# Tuning a minibinder against a helix-turn-helix regulator

A valine on one of the target's helices offers its branched, nonpolar side chain to both a tyrosine and a leucine of the starting binder. It belongs to a hydrophobic patch, bordered by polar and acidic loops, on a helix-turn-helix transcriptional regulator from Hyphomicrobiales. The binder is a miniprotein of 91 residues.

Target sequence, possibly a single domain of the protein: MDIRQVIGANARALRLARGLTQAQVATRLGVDRAHVSALEQGQRNPTAISLAQIAAALEATVSDLVDEQSEHTIATRTTVPSSDSEK

Starting binder: SRLYLPPAARRRVALRFARFLEEFLRRLRAIGAPETSIMFTEIAIYLLRTGEWDRIPARVRRRFLRAVEAAMKRHEPEMVGEFRRYRPYFQ

A model of the two together, with the target as the first chain:
């Protein structure tokens, strides 16, 4: 799987797990909703800096975004009590 | 497993590895290499420079190192020798 597709799929999974709409994520990032939609479809080439900002907006880590085992990784992060890992 | 470095030396070596990969990244961009090779290299550099490299799972680190080495063998084979000197400490 293309790394862009991995990041996009994980971003969507994290967004849904947080109960967020694409518009809400877009607001957190300071972009329009179309940008978030394209990211989730693997149509964006985020920089490493942008990737850190995307992770923060999704209350997650860069590791969560780049790991093909995202659902398992998301599930195993239940030990953090802050909003970073809230499901 | 991976080879040990003392914490202070590990930080210095990680920054040296990041600088080496930044040179490789410049070469990848100059030849218009595939975007995925550029992204793997950029993300590795970020994680090395921020100190986050050791916080990602070993299977993810090895995937990144395999992807970067494969791109290096294809496009800049003369750099592979030095890359392989770093790899045992960061896999």
């Amino acid at each position: 799987m293309d790394i862009r597709q991995v990041i996009g799929a994980n971003a969507r999974a994290l967004r849904l797990a947080r109960g967020l709409t694409q518009a809400q994520v877009a607001t957190r990032l300071g972009v329009d909703r179309a940008h978030v939609s394209a990211l989730e479809q693997g149509q964006r080439n985020p920089t490493a800096i942008s990737l850190a900002q995307i992770a923060a907006a999704l209350e997650a880590t860069v590791s969560d975004l780049v790991d093909e085992q995202s659902e398992h990784t998301i599930a195993t992060r239940t030990t953090v009590p802050s909003s970073d890992s809230e499901k | 497993s991976r080879l040990y470095l003392p914490p202070a030396a590990r930080r210095r070596v990680a920054l040296r590895f990041a600088r080496f990969l930044e040179e490789f990244l410049r070469r990848l961009r100059a030849i218009g290499a595939p975007e995925t090779s550029i992204m793997f290299t950029e993300i590795a550099i970020y994680l090395l420079r921020t100190g986050e490299w050791d916080r990602i799972p070993a299977r993810v680190r090895r995937r990144f190192l395999r992807a970067v080495e494969a791109a290096m063998k294809r496009h800049e084979p003369e750099m592979v020798g030095e890359f392989r000197r770093y790899r045992p400490y960061f896999q």

All structures and binding effects here are computed, and experiments would be needed to confirm them.

At the start, binder helix 2 lies across target I3, A48, L51, A52 and that valine, V62. The following loop and helix 3 meet the target between S63 and Q69. Each candidate makes one replacement in the working design, the best-ranked sequence so far, and is compared with it.

## 1. F64L

Binder F64, in helix 3, rests against target V66. With leucine here the candidate ranks worse, so phenylalanine stays. The variant cannot be placed reliably on the target, but a plausible reason is that leucine fills less of the space beside V66 than the ring does.

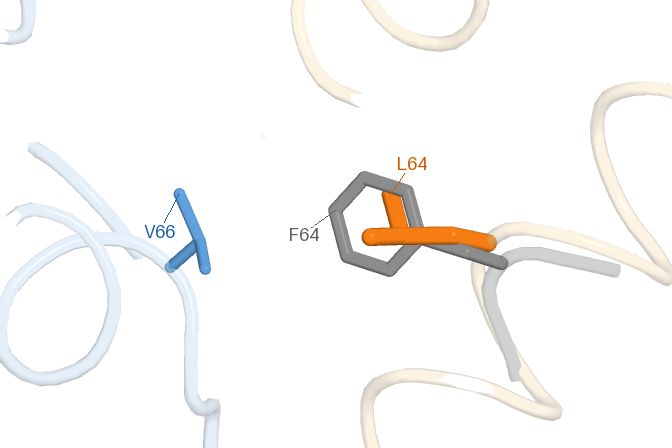
F64L beside target V66, with the old side chain in gray, the new one in orange and the target in blue. Only one of the repeated predictions is pictured each time, with dashes for its possible hydrogen bonds; a bond that most other predictions lack is treated as absent in the text.

## 2. W53F

W53 lies in the binder loop between helices 2 and 3 and has no lasting contact with the target. Computed binding is about the same with phenylalanine, and W53 is kept. The smaller ring also finds no steady partner, suggesting that ring size here matters little to the interface.

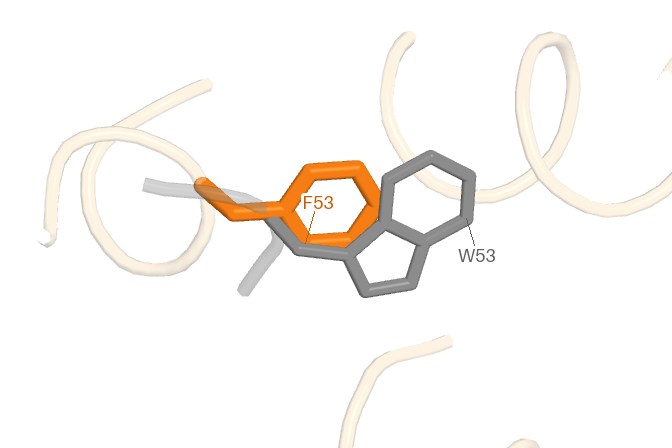
W53F, with no target residue near enough to draw.

## 3. I56Y

In the same loop, tyrosine replaces I56, which sits against target S63. Computed binding goes down sharply, and the replacement is dropped. No dependable bound structure emerges. The long, rigid ring may be too bulky for a space that accommodates isoleucine.

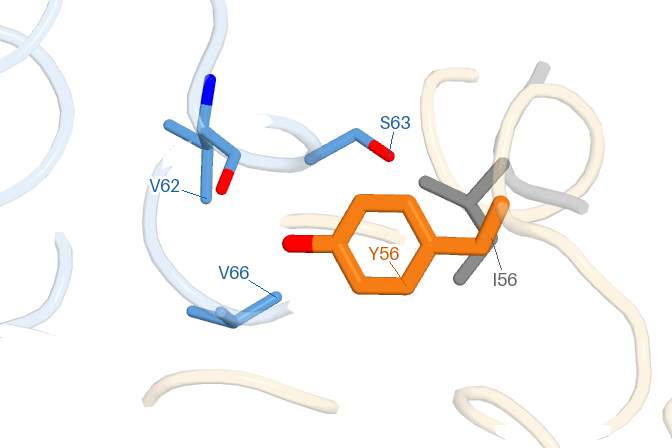
I56Y with target V62, S63 and V66.

## 4. T36R

Binder T36, in helix 2, has no steady partner on the target. The arginine candidate ranks worse and is set aside. Its position on the target is uncertain, so contacts cannot explain the loss, although a long, positive side chain may be awkward near the target's N-terminus.

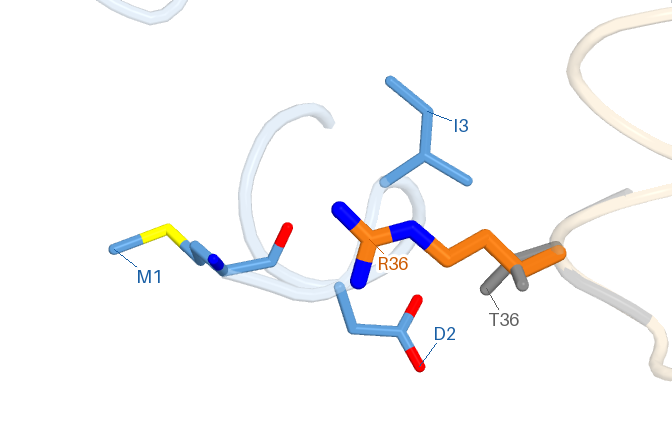
T36R, laid onto the earlier design's pose, with target M1, D2 and I3.

## 5. P57S

Serine replaces the binder's loop residue P57, which only grazes target D67. This candidate ranks far better and becomes the working design.

S57 hydrogen-bonds to D67 through both its backbone and its side chain. Nearby, binder E52 gains hydrogen bonds to the backbone and side chain of target S63, and binder L47 also reaches S63. Binder R59 gives up its salt bridge to target D67 and its contacts with target Q69. Proline has no backbone NH, so a likely explanation is that replacing it supplies a donor for the aspartate and lets the loop settle against the target.

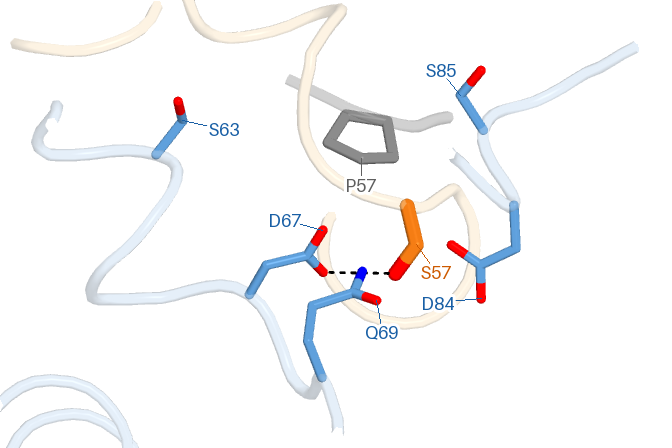
P57S with target S63, D67, Q69, D84 and S85.

## 6. R61L

R61, in binder helix 3, makes no sustained contact with the target. Changing it to leucine sends computed binding far down, and arginine is retained.

L61 has no steady contact either, yet the binder shifts. Its L47 leaves target V62 and S63, and its E52 loses the bond to the S63 backbone. New contacts, including a salt bridge from binder R59 to target D67, apparently fail to compensate. The effect seems indirect, with R61 perhaps supporting the binder's own shape.

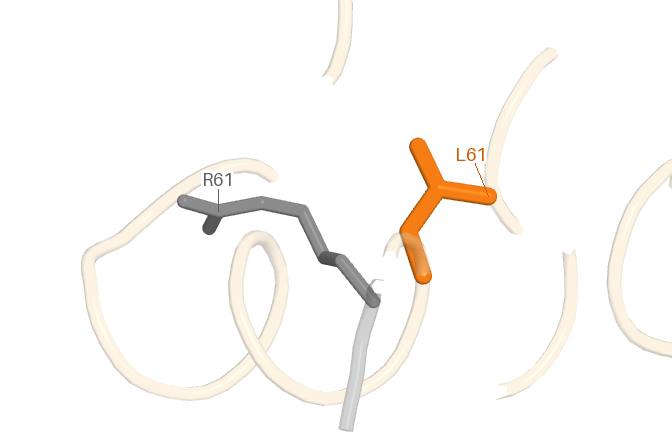
R61L, with the old binder laid onto the new pose and no target residue close enough to draw.

## 7. M39F

Binder M39, in helix 2, lies along target R4 and N45. Phenylalanine in its place ranks worse, leaving the working design unchanged. The ring meets target I3, I7 and P46 instead. Although these are nonpolar partners, flexible methionine probably follows this surface better than a rigid ring can.

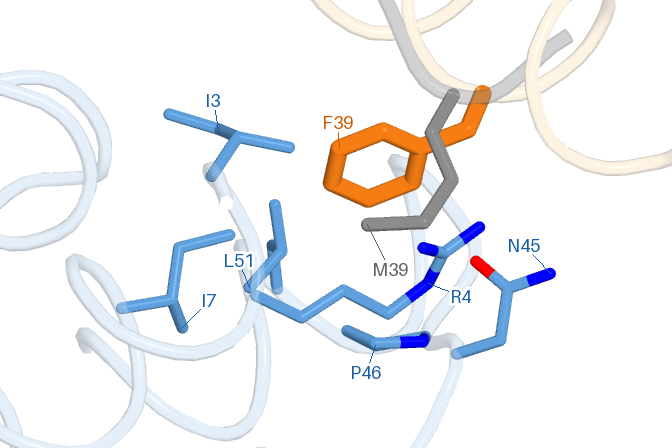
M39F among target I3, R4, I7, N45, P46 and L51.

## 8. F40Y

The neighboring binder residue, F40, touches target I3 and is replaced by tyrosine. Computed binding goes up, and F40Y is carried forward.

Y40 keeps the contact with I3, which binder M39 now shares. Hydrogen bonds from binder E35 to target N45 and from binder R63 to the target M1 backbone disappear. The new hydroxyl has no evident partner, so the contacts do not fully explain the gain; a closer fit around I3 is one possibility.

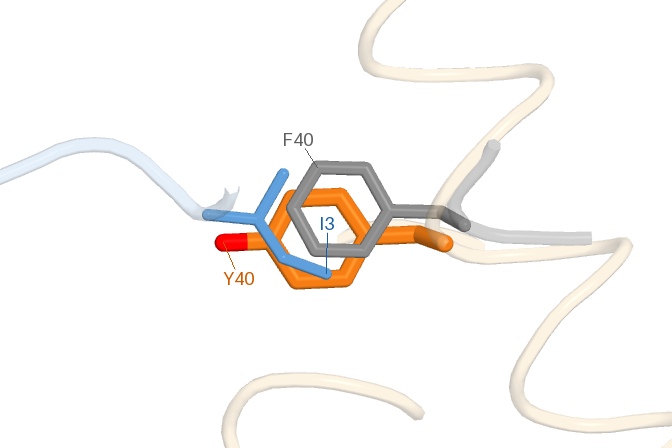
F40Y beside target I3.

## 9. I56L

Binder I56, now touching target S63 and D67, is exchanged for its isomer leucine. The ranking hardly moves, so isoleucine remains. Leucine reaches the same partners. Together with the tyrosine result, this suggests that the position accepts a medium aliphatic side chain with either branching pattern, but not a large aromatic one.

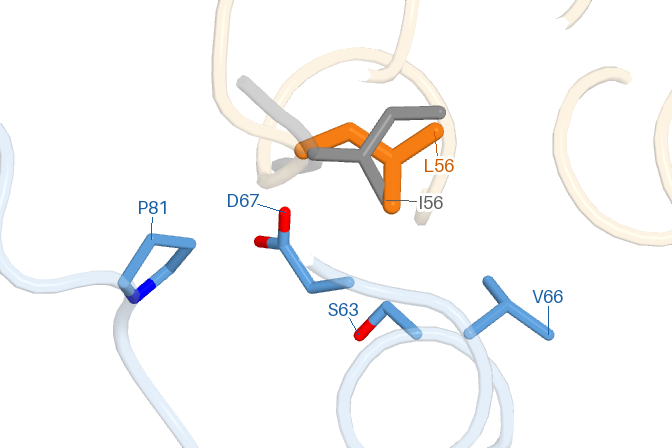
I56L with target S63, V66, D67 and P81.

## 10. R62K

Lysine replaces binder R62, a helix 3 residue without a stable target contact. Computed binding holds level, and the replacement is not adopted. K62 likewise has no regular partner, and keeping the positive charge probably leaves its surroundings much as they were.

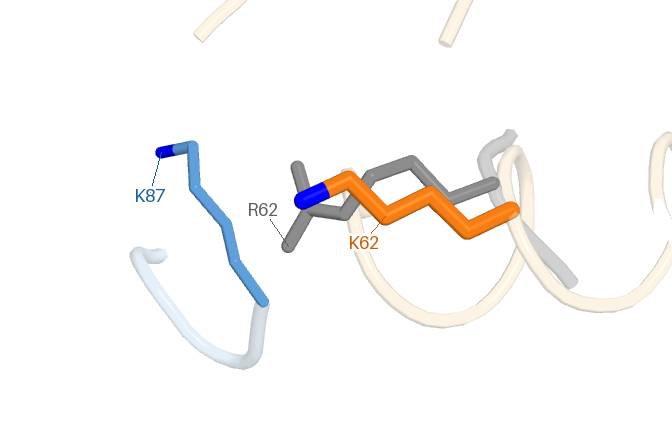
R62K with target K87.

## 11. E52K

The binder's loop residue E52 lies against target S63, hydrogen-bonding to its side chain and to the backbone of V62 and S63. With lysine here, the candidate ranks far worse and is discarded.

The prediction yields no trustworthy arrangement of the complex. A carboxylate can accept hydrogen bonds from exposed backbone NH groups at the start of a helix, whereas lysine's ammonium group cannot. Losing that anchor is the likely cause.

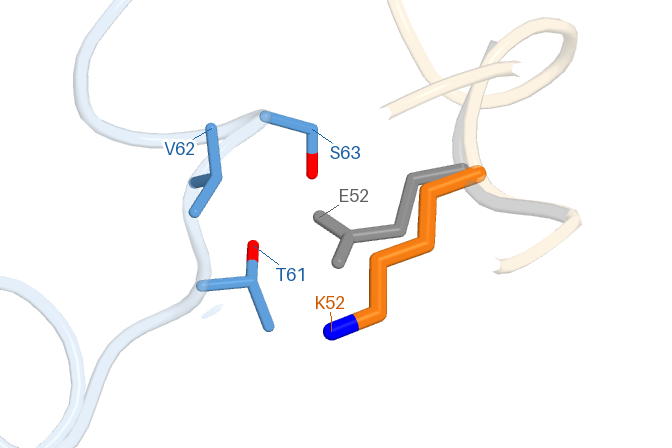
E52K, laid onto the earlier design's pose, with target T61, V62 and S63.

## 12. E42D

In binder helix 2, E42 leans on target T47 and A48. Shortening it to aspartate makes computed binding go up, and E42D joins the working design.

D42 still touches A48 and now hydrogen-bonds to its backbone, while binder I43 also gains contact with A48. Since the charge is unchanged, the benefit probably comes from geometry, with the shorter side chain holding its carboxylate at a suitable distance from the backbone NH.

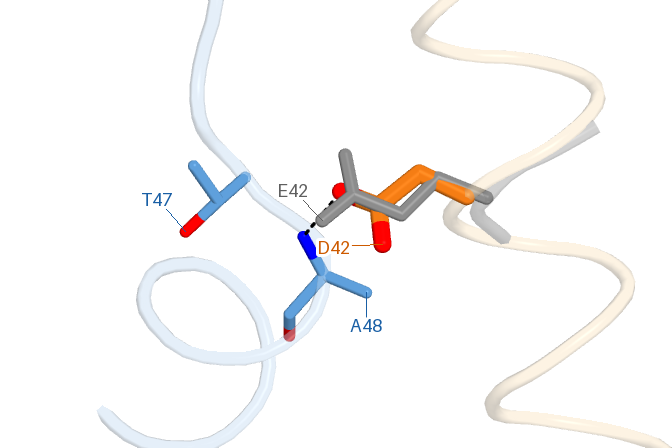
E42D beside target T47 and A48.

## 13. S57Y

Binder S57, bonded to target D67 through backbone and hydroxyl, is changed to tyrosine. The two versions rank about equally, and serine stays.

Y57 keeps the backbone bond and trades the side-chain bond for packing against target D67 and K87. That such different residues perform alike supports the inference that the backbone NH, which proline lacks, matters most here.

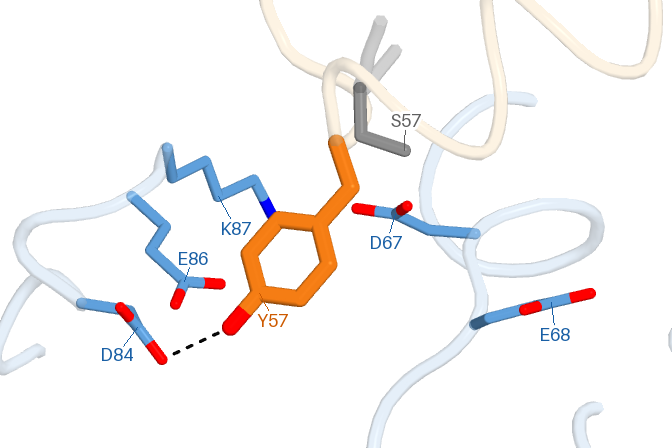
S57Y with target D67, E68, D84, E86 and K87.

## 14. L47E

Glutamate replaces L47, which contacts target V62 and S63 from binder helix 2. There is little change in computed binding, so leucine is kept.

E47 still touches V62 and adds a hydrogen bond to S63. Binder T36, Y46 and I56 gain contacts with target R4, I49 and V66, respectively. However, binder E52 loses its bonds to the target backbone, and binder I43 leaves target A48. The gains and losses appear to cancel.

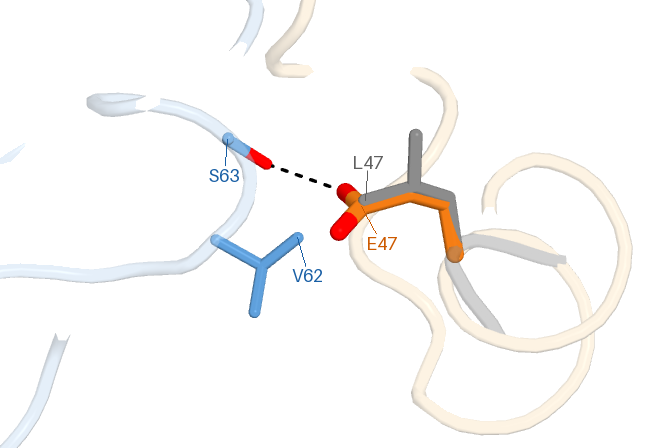
L47E with target V62 and S63, the old binder laid onto the new pose.

## 15. R59F

Binder R59, in helix 3, now forms a salt bridge with target E68. A phenylalanine candidate ranks about the same and is not taken forward. Its ring lies against target E68 and Q69, so either packing offsets the lost charge pair or that pair contributes little.

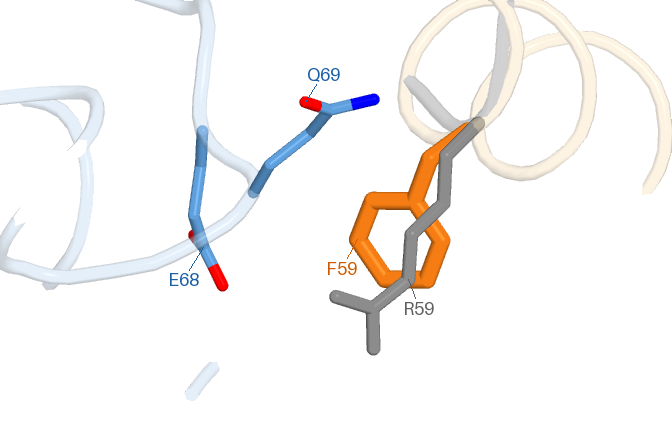
R59F beside target E68 and Q69.

## 16. E35D

E35, in binder helix 2, touches target N45 and is shortened to aspartate. Computed binding is essentially unchanged, and E35 remains. D35 keeps the contact and adds a hydrogen bond to N45, which may be worth little more than the bonds to water that it replaces.

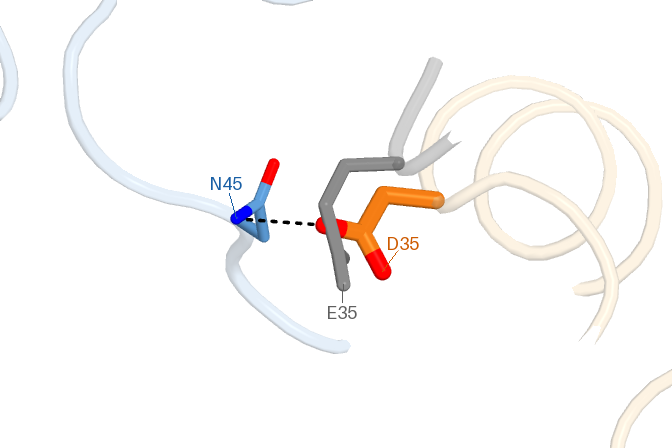
E35D beside target N45.

## The resulting design and the target's preferences

The best design overall carries F40Y/E42D/P57S. It ranks far better than the start, and its interface is predicted with confidence.

Final binder: SRLYLPPAARRRVALRFARFLEEFLRRLRAIGAPETSIMYTDIAIYLLRTGEWDRISARVRRRFLRAVEAAMKRHEPEMVGEFRRYRPYFQ

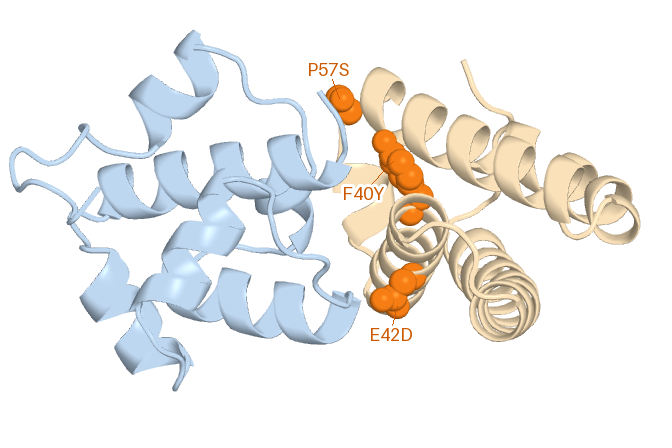
The final complex, with the target in pale blue, the binder in pale orange and the side chains of F40Y/E42D/P57S as orange spheres.

The predictions favor a binder that covers the target's nonpolar patch with well-fitted side chains. Binder I43, Y46 and L47 together cover target A48, L51, A52 and V62, although position 47 also tolerates glutamate. Around target I3 and V66, the preferred binder residues are flexible methionine at 39, tyrosine at 40 and phenylalanine at 64.

At the polar border, the models favor a short acid at binder position 42 for the target A48 backbone, and glutamate at 52 for target V62 and S63. They also favor a medium aliphatic residue at binder position 56 and a free backbone NH at 57 for target D67. Binder positions 35, 53, 59 and 62 tolerate the replacements tried.

For predicted binding, the binder changes to avoid are charge reversal at 52, a bulky ring at 56 or 39, proline at 57, arginine at 36 and leucine at 64. Binder R61 is also best kept, even though it has no steady contact with the target.